The target is a bacterial reactive intermediate/imine deaminase.

Target sequence: MAGSAAADGSSGYAGDTIDHHQKGRSMSVKIEHVEWPDRPDVMMPYSPAIKVTGGSLLFFAGVTAAPVYHSHPHIPAEFDDIPPDMATQARMTMENLKKSVEAAGGTLQNVVHCKRFLTNLDLQDDLNKVWNEYMGAYKPTSTTVQVQRLATDPRCLVEIDAIAVVDDR

Starting nanobody, numbered sequentially along the chain: QLQLVESGGGLVQAGGSLRLSCTASGSITKMGWFRQGPGKEREFVASIYWNSASKYYADSVKGRFTISRDNAKNTLYLQMNSLKSEDTAVYYCAAIDDSGWGYDNKHWGKGTRVTVSS

Modelled complex:
């Protein structure tokens, strides 16, 4: 029976009669934080996993403080504006990540996993202050490691590689 | 310093209900409830991830207690139904703030007493 939606089709307070314009859809992707079940009393500051149901996967190229548009092969003078301090580089890097995620239709809240590559791990606290400004209370799963150098330019202190999930629509 | 203020404790008869509240003064990644009964060690009751609202419960309270939060009031709740004498304890609110890695980010409230009489 076509249109039996009247019996159940209005079930979503979104209702089955609501089109995209009227529904005001929130994101359909579901993101859940998983806990280790054996010691929930410890209240760890991070989750061992994020479980995602639905949505489209986005794999982002790594971002740094380097200008996103530059010559290939590299011309060193084009990278002269990379600042020497981690706090400023981190802000530029997070702005570039945000730009990439927004171009794909998401926000930083859609990032579910990241890797953070630093050339000097002693600078992690400076990175973390900026990271927290951008990510807020939301915490993707992540790994942070020290590397010998970053490929884009020797002045880069940090590179961030991210995976996100956005609604299909 | 993040401040946590619990309220809602009191005396209730077995089988009754009580709702605890905990208001946080700042940004939260995760909050939870713990309790310490007479002569016992502090034990986990329930927790909630602030952004996603993902919830976890101790087995002893599943089906009877419901954890929730109100983002606008920055307030955590614990709805306790079908209370038993074993639920008698001081209930503590706990929170993980958003300071990130490398910082002491766990905070505790002063507690609110719940007494379940038979």
């Amino acid at each position: 029976m076509a249109g039996s939606a009247a019996a159940d089709g209005s079930s979503g307070y979104a209702g089955d009669t609501i089109d995209h314009h009227q529904k005001g859809r929130s994101m359909s992707v579901k993101i859940e934080h998983v806990e280790w079940p054996d010691r929930p009393d410890v209240m760890m500051p991070y989750s061992p996993a994020i479980k995602v149901t639905g949505g489209s996967l986005l794999f982002f190229a790594g971002v740094t403080a380097a200008p996103v548009y530059h010559s290939h092969p590299h011309i060193p003078a084009e990278f002269d504006d990379i600042p020497p301090d981690m706090a400023t580089q981190a802000r530029m890097t997070m702005e570039n990540l945000k730009k990439s995620v927004e171009a794909a239709g998401g926000t930083l809240q859609n990032v579910v996993h990241c890797k953070r590559f630093l050339t000097n791990l002693d600078l992690q606290d400076d990175l973390n202050k900026v990271w927290n400004e951008y990510m807020g209370a939301y915490k993707p799963t992540s790994t942070t490691v020290q590397v010998q150098r970053l490929a884009t330019d020797p002045r880069c202190l940090v590179e961030i590689d991210a995976i996100a999930v956005v609604d299909d629509r | 310093q993040l401040q946590l203020v619990e309220s809602g404790g009191g005396l209730v008869q077995a089988g009754g209900s009580l709702r605890l509240s905990c208001t946080a003064s700042g940004s939260i990644t995760k909050m939870g409830w713990f309790r310490q009964g007479p002569g016992k060690e502090r034990e986990f009751v329930a927790s909630i991830y602030w952004n996603s609202a993902s919830k976890y419960y101790a087995d002893s309270v599943k089906g009877r207690f419901t954890i929730s939060r109100d983002n606008a009031k920055n307030t955590l709740y614990l709805q306790m139904n079908s209370l038993k004498s074993e639920d008698t304890a001081v209930y503590y609110c706990a929170a993980i703030d958003d300071s990130g890695w490398g910082y002491d980010n766990k905070h505790w409230g002063k507690g609110t007493r719940v007494t379940v009489s038979s």

All structures and outcomes here come from computed predictions, not measurements.

## Variant 1

What do the binder edits T29->K, K30->F and K106->I do together? T29 grazes target A137 and K139, K30 forms a salt bridge with target E35, and K106 hydrogen-bonds to the target's V42 backbone. Both lysines also lie against target M43.

Predicted affinity decreases sharply, and no reliable pose emerges. Losing the lysines' polar bonds is a plausible cause. The starting nanobody remains the template, the best design so far.

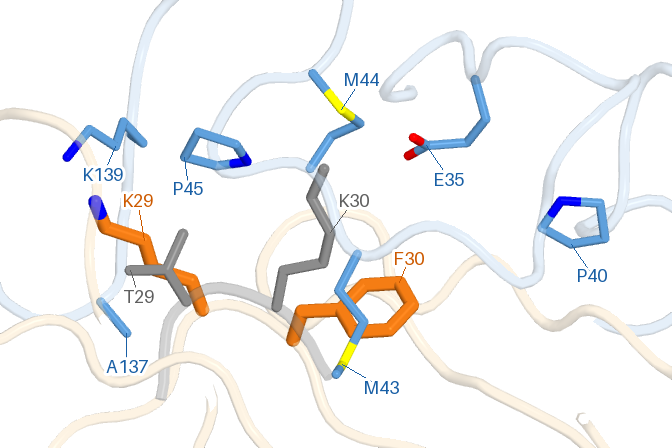
K30->F and T29->K near target E35, M43 and K139, with old side chains gray, new ones orange and target residues blue. Here and below, any dashes link polar atoms that lie close in one sampled model; the text follows the consensus of the predictions, so the two can differ.

## Variant 2

How does the template respond to Y49->L, Y56->M and D98->T? Y49 contacts target H33 and S47 and hydrogen-bonds to target E35. Y56 rests on target P37 and P40, while D98's backbone bonds to target N132.

The modelled interface deteriorates, leaving the binder's placement uncertain. Leucine and methionine probably cannot replace the tyrosines' rings and hydroxyls.

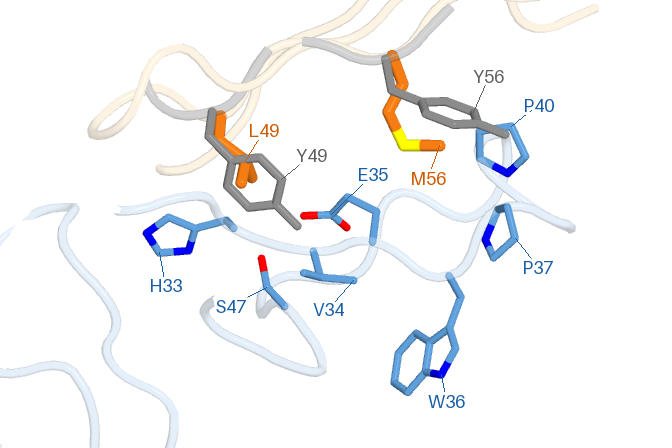
Y49->L and Y56->M near target H33, E35, P37 and P40.

## Variant 3

What follows from G32->I, Y49->S and W101->L? G32 brushes target M43, Y49 bonds to target E35, and W101 leans on target R116.

The set is predicted to diminish binding greatly. Without a dependable pose, the lost tyrosine bond and crowding at binder position 32 are only possible explanations.

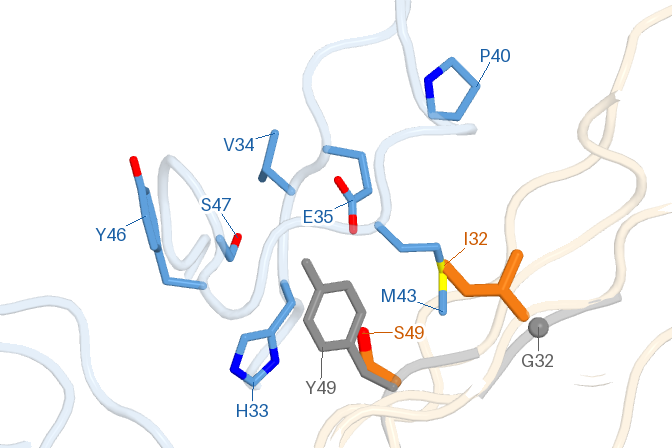
Y49->S and G32->I, overlaid on the template's pose, near target H33, E35 and M43.

## Variant 4

How do W101->Y, N105->L and K106->W fare? W101 meets target R116, N105 skims target P45, and K106 engages target V42 and M43.

They are predicted to be severely damaging, and the new contacts are unresolved. Bulky tryptophan may fit poorly where the flexible lysine reaches the target backbone.

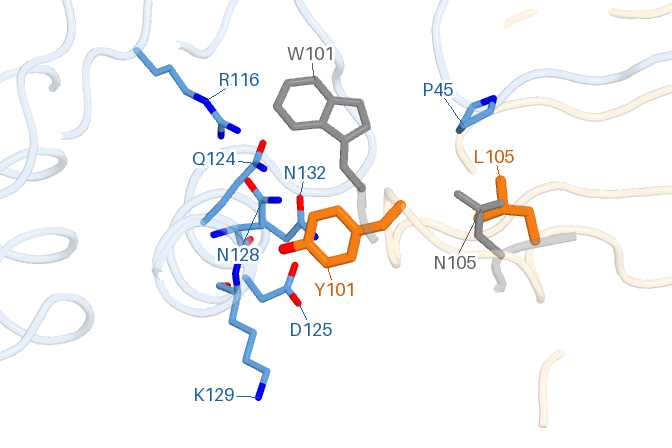
W101->Y and N105->L with target P45, R116 and N132.

## Variant 5

What happens with G32->L, S54->R and K106->D? G32 sits near target M43, while S54 and K106 bond to the backbones of target H33 and V42, respectively.

Predicted affinity decreases steeply, with no trustworthy pose. Enlarging small residues could cause crowding, and aspartate might repel target D41.

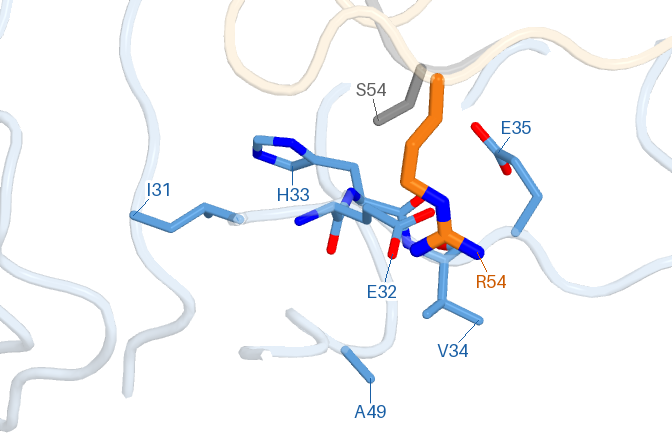
S54->R, overlaid on the template's pose, beside target E32, H33 and V34.

## Variant 6

What is the effect of S54->N, D98->Q and N105->Y? S54 bonds to the target's H33 backbone, D98's backbone bonds to target N132, and N105 lightly touches target P45.

The modelled interface deteriorates markedly, and the binder cannot be placed reliably. All three side chains grow, so poor fit is possible, but no single edit can be blamed.

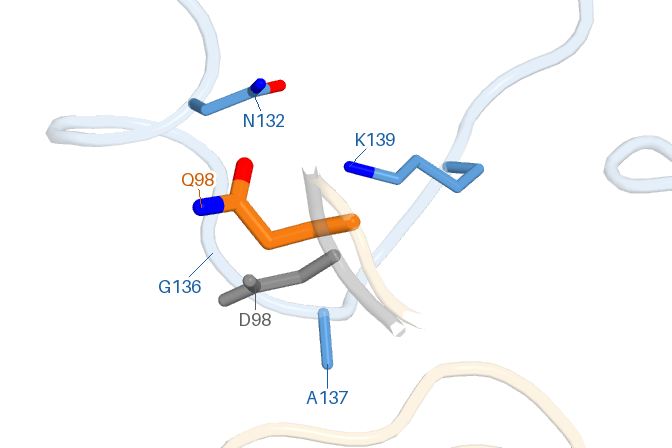
D98->Q, overlaid on the template's pose, near target N132, A137 and K139.

## Variant 7

Where do T29->V, K30->S and S52->I lead? T29 grazes target A137 and K139, K30 pairs with target E35, and S52 hydrogen-bonds to target H33.

A large decrease in predicted affinity follows, without a settled pose. Serine, like phenylalanine earlier, removes the positive charge facing target E35, which may explain both losses.

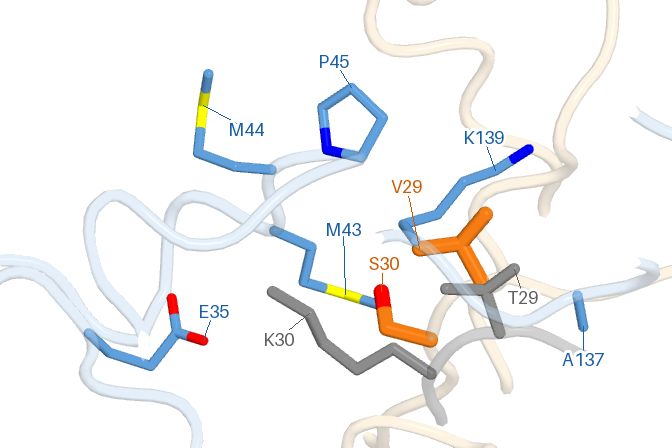
K30->S and T29->V near target E35, M43 and K139.

## Variant 8

What comes of S47->G, S54->L and K106->R? Binder S47 brushes target M43, while S54 and K106 bond to the target backbone at H33 and V42.

This combination is predicted to be highly damaging and yields no credible pose. Keeping a positive charge at binder position 106 is not enough here, perhaps because shape matters or because leucine lacks S54's hydroxyl.

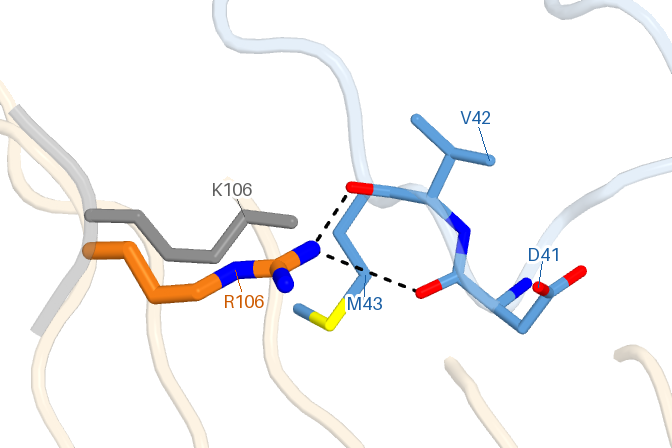
K106->R beside target D41, V42 and M43.

## Variant 9

What does W101->Q do alone? The tryptophan lies against target R116.

The edit is predicted to be tolerated, with essentially no change. Q101 only skims target D125, suggesting that the tryptophan contact contributes little. The starting nanobody is still the template.

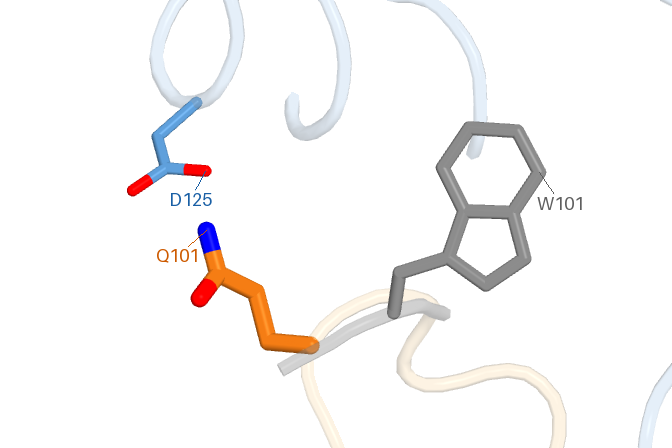
W101->Q near target D125, with the old binder overlaid on the new pose.

## Variant 10

How do G32->I, G100->Y and K106->M compare with the template? The glycines lightly touch target M43 and N132, respectively, and K106 bonds to the target's V42 backbone.

Predicted affinity decreases, and the pose is uncertain. Methionine cannot supply lysine's hydrogen bond, though replacing either glycine could also matter.

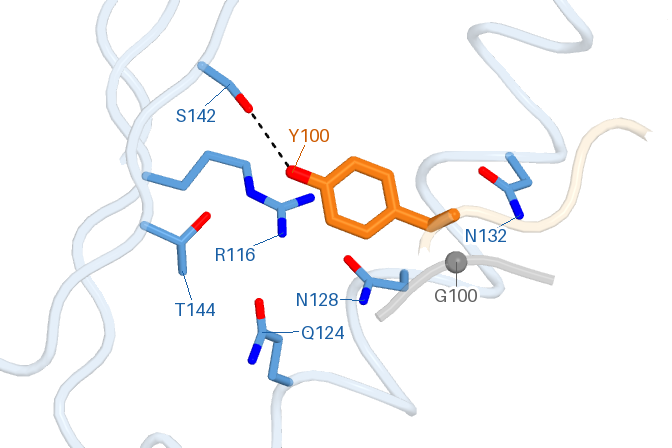
G100->Y near target R116, N128 and N132.

## Variant 11

What happens with T29->Y alone? The threonine makes only glancing contact with target A137 and K139.

Predicted affinity increases greatly, and this variant becomes the template. Y29 nestles against target P45, Y46 and K139 and hydrogen-bonds to the target's S47 backbone. Its ring probably fills space that threonine cannot reach. Elsewhere, binder A94 gains contact with target M43 as K106 loses it.

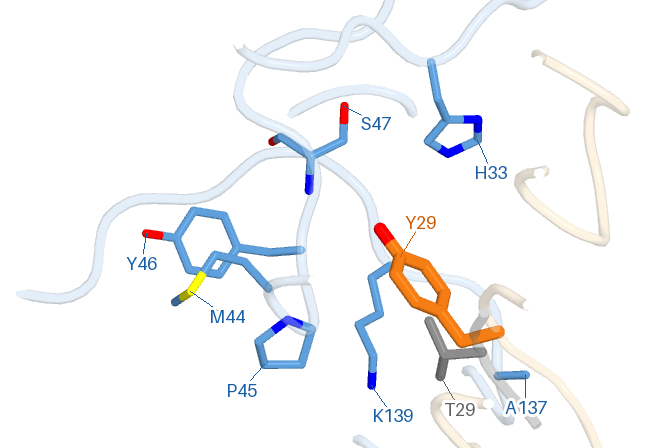
T29->Y among target P45, Y46, S47 and K139.

## Variant 12

How does this template respond to Y49->L, Y56->F and D98->S? Y49 bonds to target E35, Y56 now bonds to the target's H33 backbone, and D98 rests against target G136 and A137.

The modelled interface deteriorates severely. L49 retains only target H33 and F56 only target E35, while S98 contacts target A137 and N132. Binder S52 also loses its bond to target H33. Removing both tyrosine hydroxyls likely disrupts this hydrogen-bonded patch, and the edits are dropped.

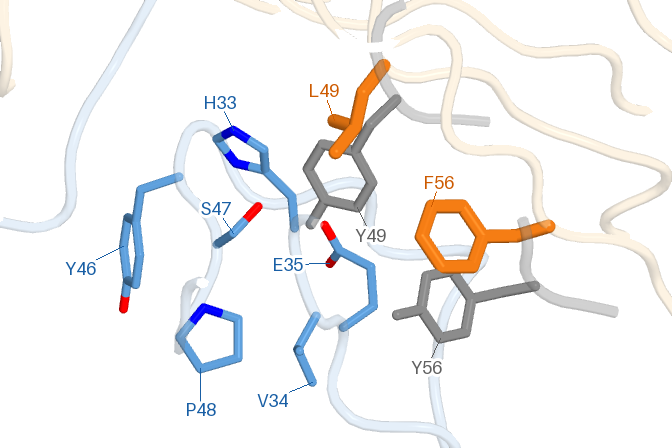
Y49->L and Y56->F beside target H33, V34 and E35.

## Variant 13

What do M31->A, N51->S and G100->S bring? The old residues just brush target M43, Y138 and N132, respectively.

Together they are predicted to be advantageous, and all three enter the template. Their contacts stay faint, with S51 also nearing target H33, while binder K106 regains target M43. These small changes do not clearly explain the gain.

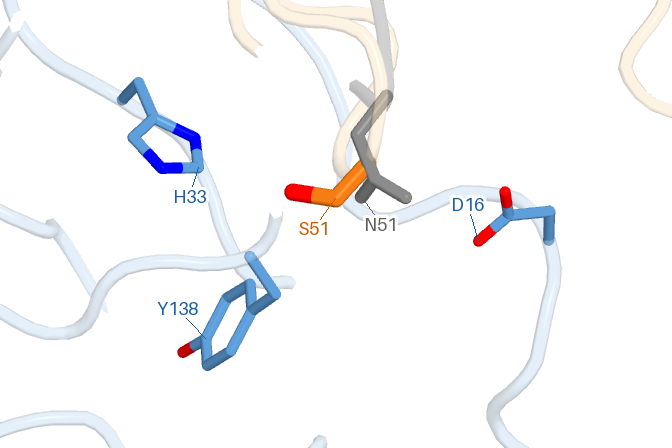
N51->S near target H33 and Y138.

## Variant 14

What results from S52->I, D98->V and W101->Q? S52 hydrogen-bonds to target H33, D98 contacts target N132 and A137, and W101 now lacks a consistent partner.

The trio is predicted to boost binding and is carried forward. I52 lies against target I31, E32, H33 and Y138. V98 keeps target A137 and bonds through its backbone to target K139, while Q101 grazes target P45. The pose shifts, bringing binder Y103 onto target V42 and M44. Added nonpolar contact may outweigh the lost hydrogen bonds, though no edit earns sole credit.

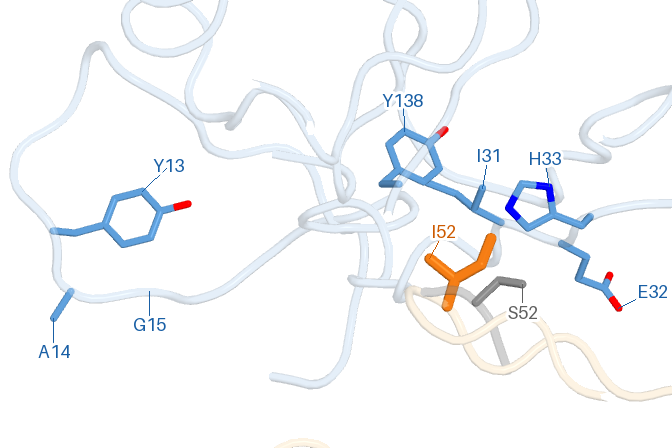
S52->I among target I31, E32, H33 and Y138.

## Variant 15

How does Y49->T fare by itself? The tyrosine contacts target H33, E35 and S47, hydrogen-bonding to the glutamate.

Predicted affinity decreases, so the template stands. T49 touches only target H33, and binder Y56 and D104 lose hydrogen bonds, although K30 gains some. Threonine seems too short to reach target E35, consistent with the earlier leucine and serine variants.

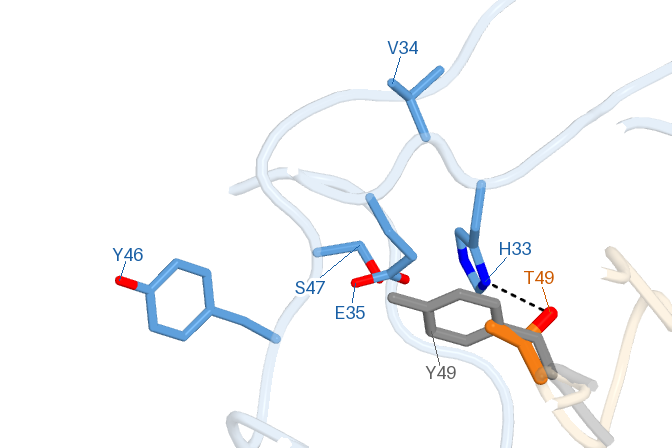
Y49->T near target H33, E35 and S47.

## Variant 16

What does Y29->W do? The tyrosine sits against target P45, Y46 and K139.

Predicted affinity is about unchanged, and the template keeps tyrosine. W29 preserves those contacts, adds target H33 and bonds to the target's M44 backbone. Either aromatic ring apparently fills the site adequately.

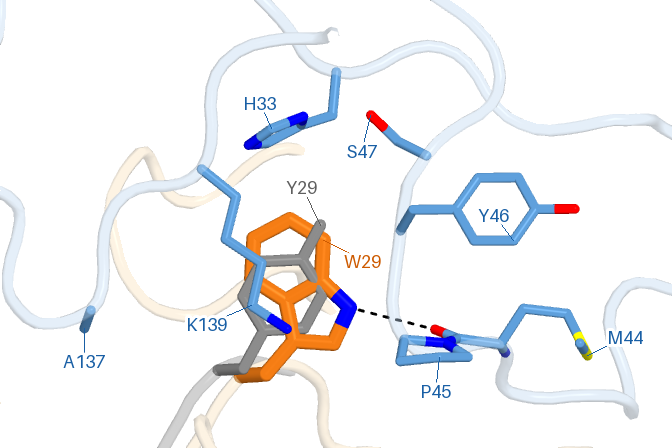
Y29->W among target H33, M44, P45, Y46 and K139.

## The final design and the target's preferences

Variant 14 is the best overall, with predicted affinity far above the start. It carries T29->Y, M31->A, N51->S, S52->I, D98->V, G100->S and W101->Q.

Final sequence: QLQLVESGGGLVQAGGSLRLSCTASGSIYKAGWFRQGPGKEREFVASIYWSIASKYYADSVKGRFTISRDNAKNTLYLQMNSLKSEDTAVYYCAAIDVSSQGYDNKHWGKGTRVTVSS

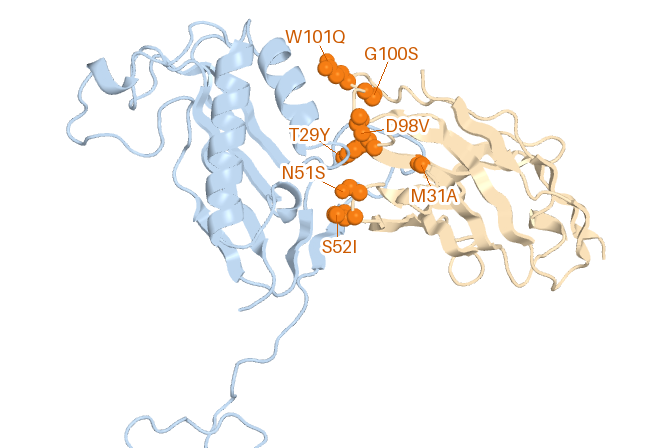
The final complex, with the target pale blue, the binder pale orange and side chains that differ from the start as orange spheres.

The predictions most clearly favor an aromatic ring at binder position 29, against target P45, Y46 and K139, and tyrosine at binder position 49, reaching target E35. Single edits support both. Grouped edits suggest branched nonpolar residues at binder positions 52 and 98, facing target I31, Y138 and A137, and small residues at binder positions 31, 51 and 100. Binder position 101 does not need tryptophan.

The predictions also favor keeping the binder's polar anchors: K30 opposite target E35, S54 and Y56 along the target's H33 backbone, and K106 beside target D41 to M43. They argue against shortening Y49 and, more tentatively, against replacing those anchors or enlarging binder G32, since those changes appear only alongside other edits.